Mutating a minibinder against adenosylmethionine decarboxylase

The target, adenosylmethionine decarboxylase from Actinomycetota (possibly a single domain of it): MRLYAMDAWVRRPAVLTDVGTLRTSMYAAAEAGGATVVGEEFFVFPNGAVTGVLVLAQSHLSIHTWPELSLANVDLLSYGELRGDVVLRVLEERLDVERMNVTCIERAVG

The starting binder, 94 residues long: SEERRLRLALRVLENLADIYQAVIRNPSVSERQIFAILRTMDAIIRIFQRVFRSYDGDDRDELRREFDRVERRARRYRREFRRNYGDFFRRFYQ

The two are predicted to dock like this:
């Protein structure tokens, strides 16, 4: 089991308050990575920030945006056949990411 | 099925709770990243509750007990985060 934590700085911060585009982008990324979506929840906070979560058949994909920092924090919990690299690459393309940092946290045996 | 969705939601919640415990002790993990985990748990709790409201399967009591257990962990972690990072928490929710 592996958690990918991506901090992505986007070229156009307007996308980070656009829940419709964020939702569509997350679904496209999840599908491209081979996941089936079984649940969703999206919230828009008073400052325009968005939290979106997709529950996948084996994991989850989440986004938490910080429009004032031009930043999206994307978490992907990955198991088995899920192509986590593909999920993150699709999000990078769709959100027009300028710079990113990906941290991988593994749950080791023992 | 609704049963499968409920069980998957519980599995993800349990994993996030364990990840929270690991990352709260990691000085390289920012408070924004820790907050994101808590927000994700809150969202999945809402998904579970929405599906569970009308669920009448034979395993309802089992699922409720498992959910109550992980929800108590999530509540404890939110209180802990608020105590340690109160100004951050207020700014984001204001």
């Amino acid at each position: 089991m592996r958690l990918y934590a991506m901090d992505a700085w986007v070229r156009r911060p307007a996308v980070l308050t656009d829940v419709g585009t964020l939702r569509t982008s997350m679904y496209a990324a999840a599908e491209a990575g081979g996941a089936t979506v079984v649940g969703e929840e999206f919230f828009v906070f008073p400052n325009g920030a968005v939290t979106g979560v997709l529950v996948l058949a084996q994991s989850h994909l989440s986004i938490h945006t910080w429009p004032e920092l031009s930043l999206a924090n994307v978490d992907l919990l990955s198991y088995g056949e899920l192509r986590g690299d593909v999920v993150l690459r699709v999000l990078e393309e769709r959100l027009d990411v300028e710079r990113m940092n990906v941290t991988c946290i593994e749950r080791a045996v023992g | 099925s609704e049963e499968r969705r409920l069980r998957l939601a519980l599995r993800v919640l349990e994993n996030l709770a364990d990840i929270y415990q690991a990352v709260i002790r990691n000085p390289s993990v920012s408070e924004r990243q820790i907050f994101a985990i808590l927000r994700t748990m809150d969202a999945i709790i809402r998904i579970f509750q929405r599906v569970f409201r009308s669920y009448d399967g034979d395993d309802r009591d089992e699922l409720r007990r498992e959910f109550d257990r992980v929800e108590r962990r999530a509540r404890r972690y939110r209180r802990e985060f608020r105590r340690n990072y109160g100004d951050f928490f207020r700014r984001f929710y204001q």

The site lies mostly on the target's β-strands, with nonpolar residues such as L3, V53 and I105, a polar row of H60, S62 and H64, acidic E40 and E41, and aromatic F45 and W66. The binder meets it with helices 1, 2 and 4. All structures and binding outcomes here come from modelling, and none is measured. Each variant is built on and compared with the template, the best design so far. Mutations are always in the binder, and target residues are identified as such.

Variant 1. R46→G alters a helix 2 arginine that forms a salt bridge with target E41 and rests on target F43. F92→Y alters a helix 4 ring lying against target F45 and W66. The variant is a poorer predicted binder and is dropped. No reliable bound arrangement emerges. Glycine removes the charge and tends to weaken helices, but the tyrosine could also be responsible.

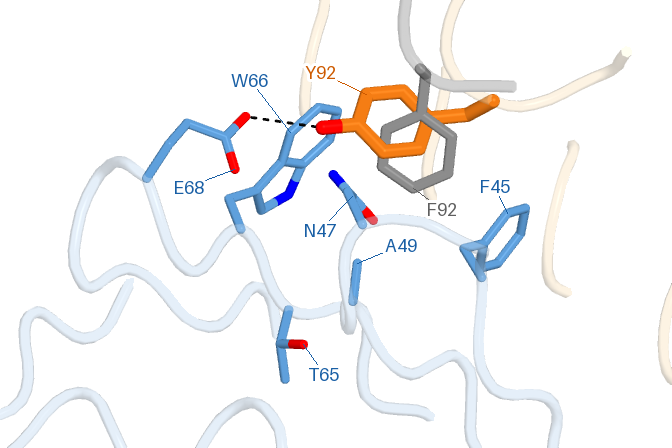
F92→Y near target F45, W66 and E68, with the old side chain gray, the new one orange and target residues blue. Dashes in these pictures mark polar contacts in a single prediction; the text follows the consensus of the predictions, so the two can differ.

Variant 2. On helix 2, R39→L replaces an arginine touching target F45 and H64. T40→S replaces a threonine that packs against target V53, H60 and S62 and hydrogen-bonds to S62 and H64. The pair comes out ahead in the prediction and becomes the template. L39 still touches target H64, and S40 keeps both hydrogen bonds without threonine's packing. Smaller side chains may fit more easily here, though neither mutation can be credited alone.

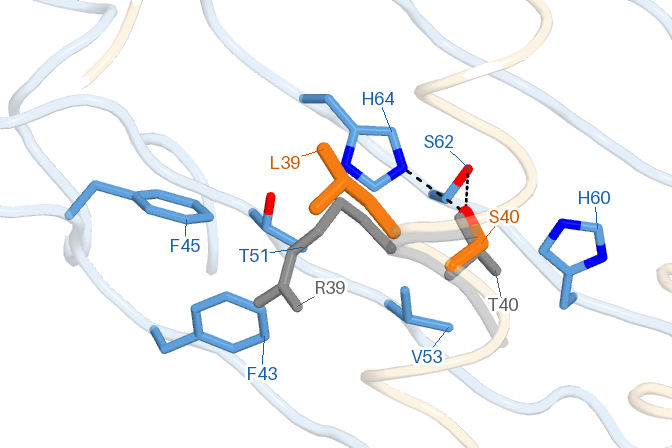
T40→S and R39→L among target F45, V53, H60, S62 and H64.

Variant 3. S40→A removes the hydroxyl that bonds to target S62 and H64. It underperforms in silico, so serine stays. Alanine only grazes target V53 and S62, and both hydrogen bonds vanish. Because this mutation comes alone, it is good evidence that the polar row favors a hydrogen-bonding partner.

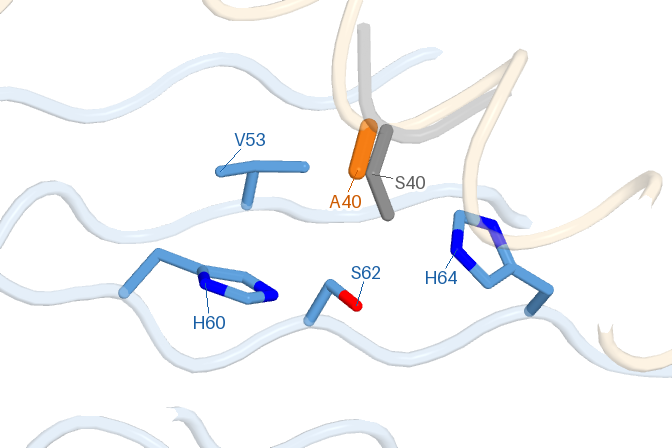
S40→A facing target V53, H60, S62 and H64.

Variant 4. S40→T returns a methyl group to the residue bonded to target S62 and H64, while R46→Y replaces the salt-bridge partner of target E41. This variant falls behind in the prediction and is set aside. T40 keeps the hydrogen bonds and regains its packing. Y46 lies against target E41 and F43 but has no charge to pair with the glutamate. The lost bridge, the added methyl or both may explain the decline.

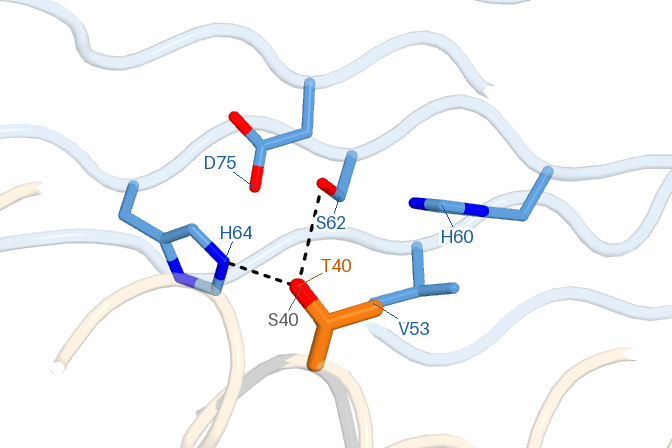
S40→T among target V53, H60, S62, H64 and D75.

Variant 5. L39→F enlarges the residue against target H64, and I47→V shortens the one against target E40 and E41. The result is a far poorer predicted binder, and the template stands. The model finds no dependable placement for it. Crowding by the ring and lost packing at 47 are both possible causes.

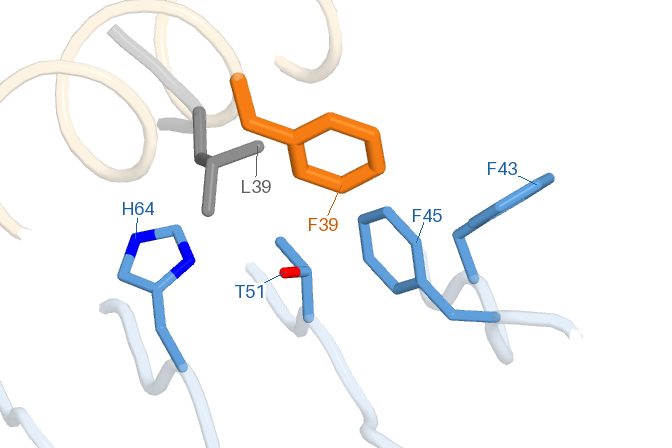
L39→F near target F43, F45, T51 and H64.

Variant 6. R50→F replaces a helix 2 arginine that hydrogen-bonds to the backbone of target E40 and forms a salt bridge with target E41. The variant comes out far behind in the prediction and is discarded. F50 makes no lasting contact with the target. A nonpolar ring offers neither charge nor a hydrogen-bond donor, which probably explains the loss at this acidic patch.

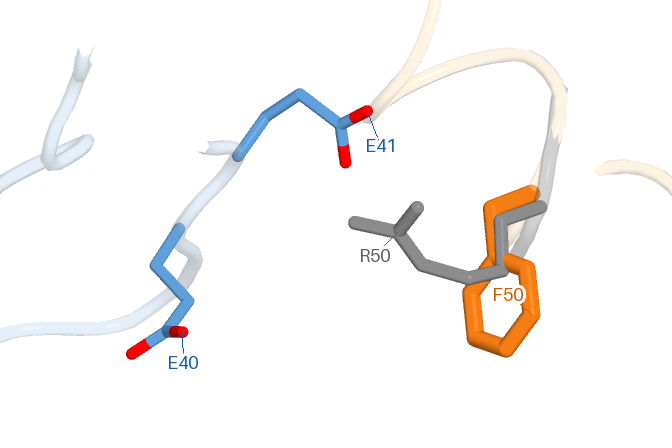
R50→F beside target E40 and E41.

Variant 7. I19→L reshapes a helix 1 residue touching target L3 and R107, and L39→F again puts a ring at the position facing target H64. The pair underperforms badly in silico and is not kept. Once more the bound arrangement is uncertain. Two such results sharing F39 suggest that the ring is too bulky, although it is never tested alone.

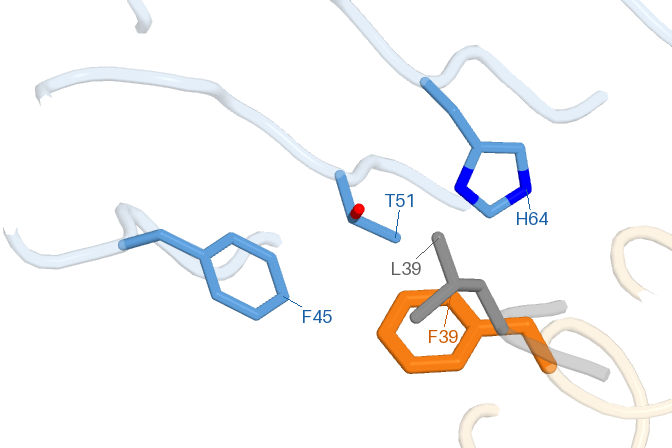
L39→F beside target F45, T51 and H64.

Variant 8. R5→I replaces a helix 1 arginine hydrogen-bonded to the backbone of target V38. The prediction is about level, and the template is unchanged. I5 only brushes target V38, and binder L8 loses contact with target A57. This peripheral hydrogen bond seems to contribute little.

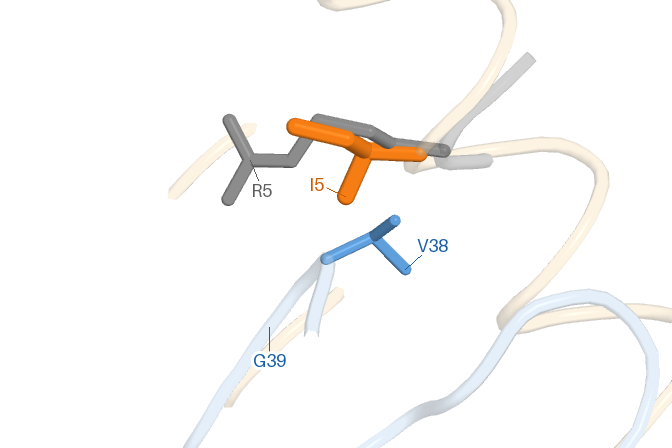
R5→I near target V38 and G39.

Variant 9. V12→A trims a helix 1 residue packed against target S59 and H60. This is a better predicted binder and becomes the template. A12 hardly reaches target H60, while binder L8 gains contact with target V38. Removing the branched side chain may let the helix settle more comfortably against the target.

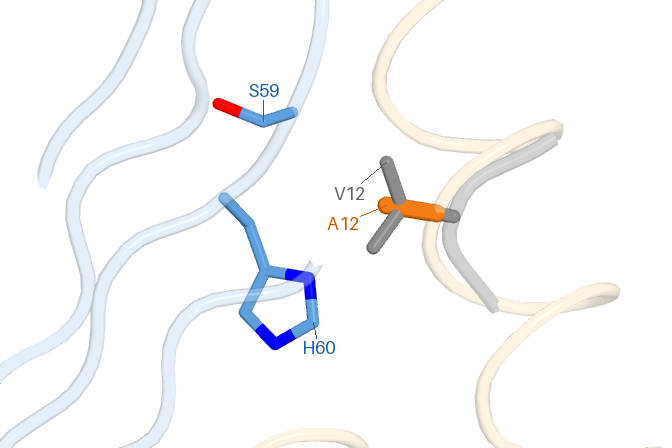
V12→A opposite target S59 and H60.

Variant 10. R4→M changes a helix 1 residue that grazes target A57, R50→K changes the partner of target E40 and E41, and Y93→I changes a helix 4 ring resting on target F45. Together they perform about the same in silico and are not adopted. M4 and I93 make no steady target contact. K50 loses the backbone hydrogen bond but keeps the salt bridge to target E41. Set beside variant 6, this suggests that positive charge is the main requirement at 50.

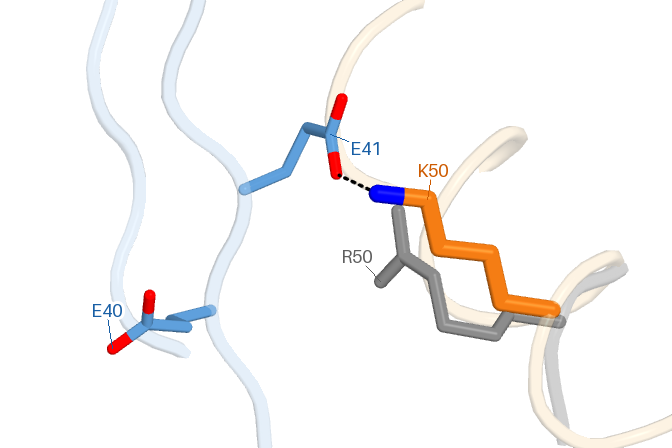
R50→K beside target E40 and E41.

Variant 11. I19→S shrinks a residue now packed against target M1, L3 and L77. A22→L on helix 1 and N84→R on helix 3 change residues with no steady target contact. The variant outperforms the template in silico, and all three mutations are carried forward. S19 touches the target only lightly, L22 reaches target I105 and R107, and R84 still makes no lasting contact. Binder R11 and N15 gain contacts with target Q58, and binder A12 with target S59, while a few others are lost. Moving bulk from 19 to 22 may seat helix 1 better, but the individual contributions are unresolved.

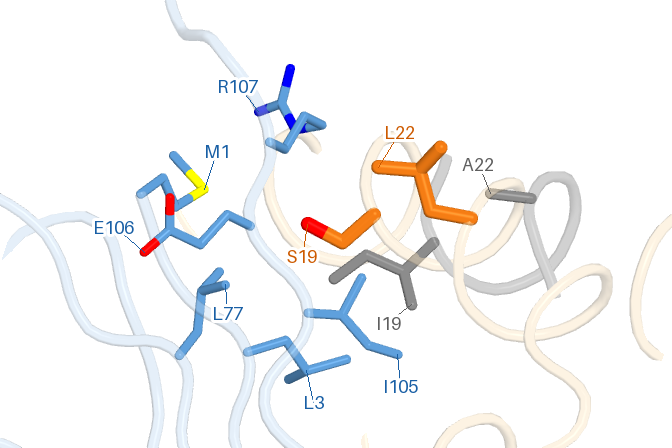
I19→S and A22→L near target M1, L3, L77, I105 and R107.

Variant 12. L16→F enlarges a helix 1 residue against target H60, A43→L enlarges a helix 2 residue against target E41 and V53, and I47→V shortens one now spanning target G39, E40, E41 and V55. The combination is a poorer predicted binder and is dropped. F16 adds target V53 and S62 to its contacts and L43 adds target T51, but V47 retains only target E41. Binder L8, A12 and N15 each lose a contact as others form. The added bulk may displace the helices, or the lost packing at 47 may outweigh the gains.

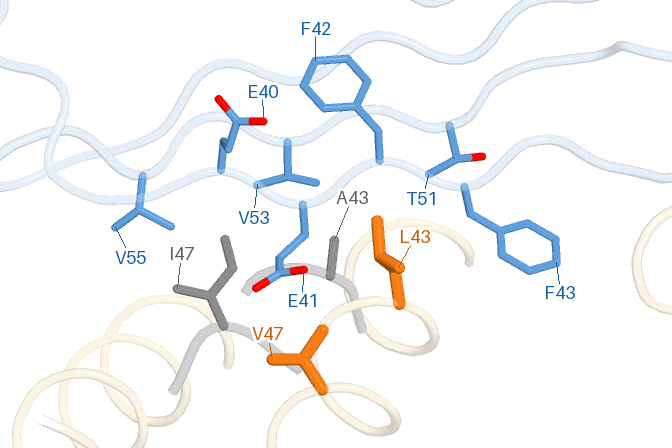
A43→L and I47→V near target E40, E41, T51, V53 and V55.

Variant 13. L8→V shortens a helix 1 residue against target V38 and A57, and L16→M changes the one against target H60. A36→N enlarges a helix 2 residue that touches target H64 and N73 and hydrogen-bonds to H64 through its backbone. The prediction puts this variant far behind, so the template stays. V8 trades target V38 for V55, M16 keeps its partner, and N36 adds a hydrogen bond to target N73. These local contacts do not explain so large a drop. Binder R11, A12 and N15 lose hold of target Q58, S59 and M1, hinting that helix 1 has shifted.

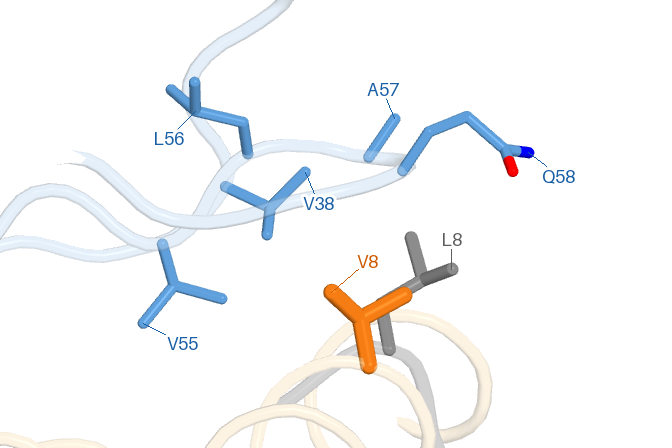
L8→V among target V38, V55, L56, A57 and Q58.

Variant 14. L22→F puts a ring in place of the leucine against target I105 and R107, and Y93→M replaces a ring that now only skims target F45. Predicted binding is essentially unchanged, and neither mutation is kept. F22 touches only target R107, and M93 has no steady partner. Position 22 seems to accept either large nonpolar residue, while 93 again appears to matter little.

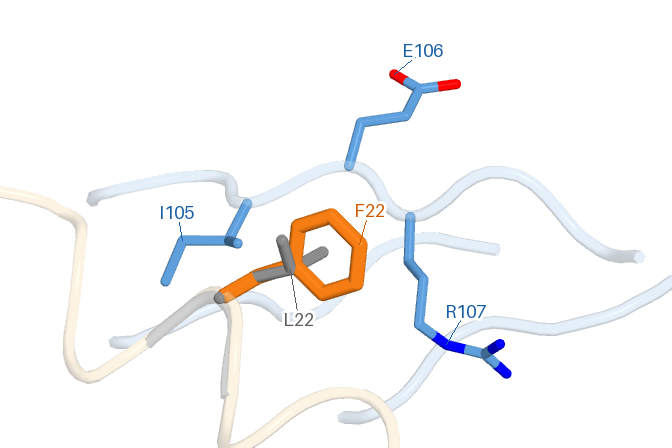
L22→F beside target I105, E106 and R107.

Variant 15. F92→W enlarges the ring against target F45 and W66. It roughly ties with the template in silico, so phenylalanine remains. W92 keeps target W66 and exchanges target F45 for A49, apparently an even trade.

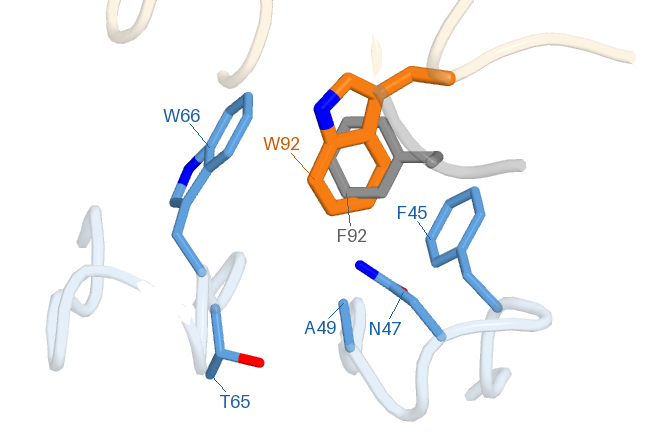
F92→W near target F45, N47, A49, T65 and W66.

Variant 16. V23→Q replaces a helix 1 valine packed against target I105. It underperforms by a wide margin in silico and is discarded. Q23 makes only glancing contact with target L3 and I105. Binder R11, A12 and N15 lose the same contacts as in variant 13. A longer, polar side chain probably suits this nonpolar spot poorly and unsettles the helix.

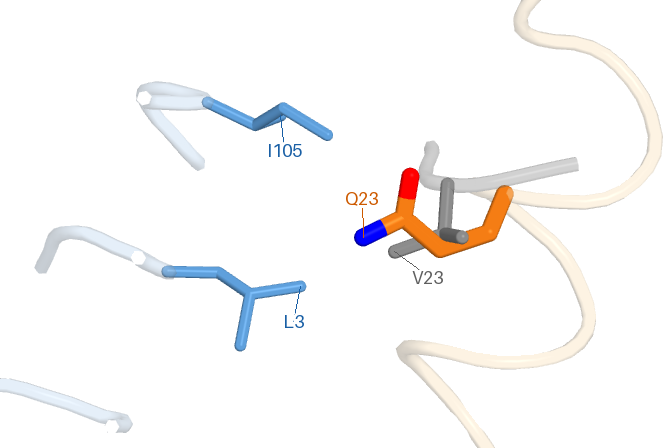
V23→Q opposite target L3 and I105.

The best design overall is variant 11, carrying V12→A, I19→S, A22→L, R39→L, T40→S and N84→R. It is a far better predicted binder than the starting design, and its interface is modelled with confidence.

Its sequence is: SEERRLRLALRALENLADSYQLVIRNPSVSERQIFAILLSMDAIIRIFQRVFRSYDGDDRDELRREFDRVERRARRYRREFRRRYGDFFRRFYQ

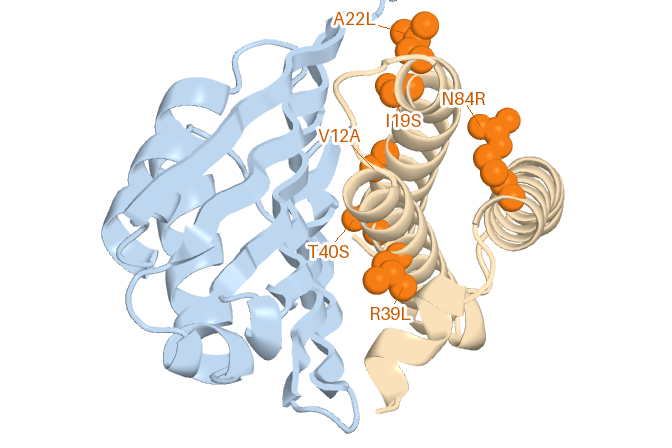
The whole final complex, with the target pale blue, the binder pale orange and side chains that differ from the start as orange spheres.

Single mutations give the clearest picture of what this target wants. The predictions favor a hydroxyl at binder position 40, where the final serine bonds to target S62, H64 and D75, and a positive charge at 50 for target E41. They also favor a small residue at 12, near target S59, and a compact nonpolar one at 23, against target I105. Alanine at 40, phenylalanine at 50 and glutamine at 23 each weaken predicted binding.

With less certainty, the predictions favor leucine at 39 against target H64 and a small residue at 19 paired with a large nonpolar one at 22. They also support keeping L8, L16, A36, A43, R46 and I47, which are changed only in combinations that fare worse. Binder F35, F88 and F92 supply aromatic packing on target W66, with tryptophan tolerated at 92, while positions 4, 5 and 93 appear permissive. The predictions caution against a ring at 39, and against adding bulk merely to gain contacts if it disturbs the seating of helix 1.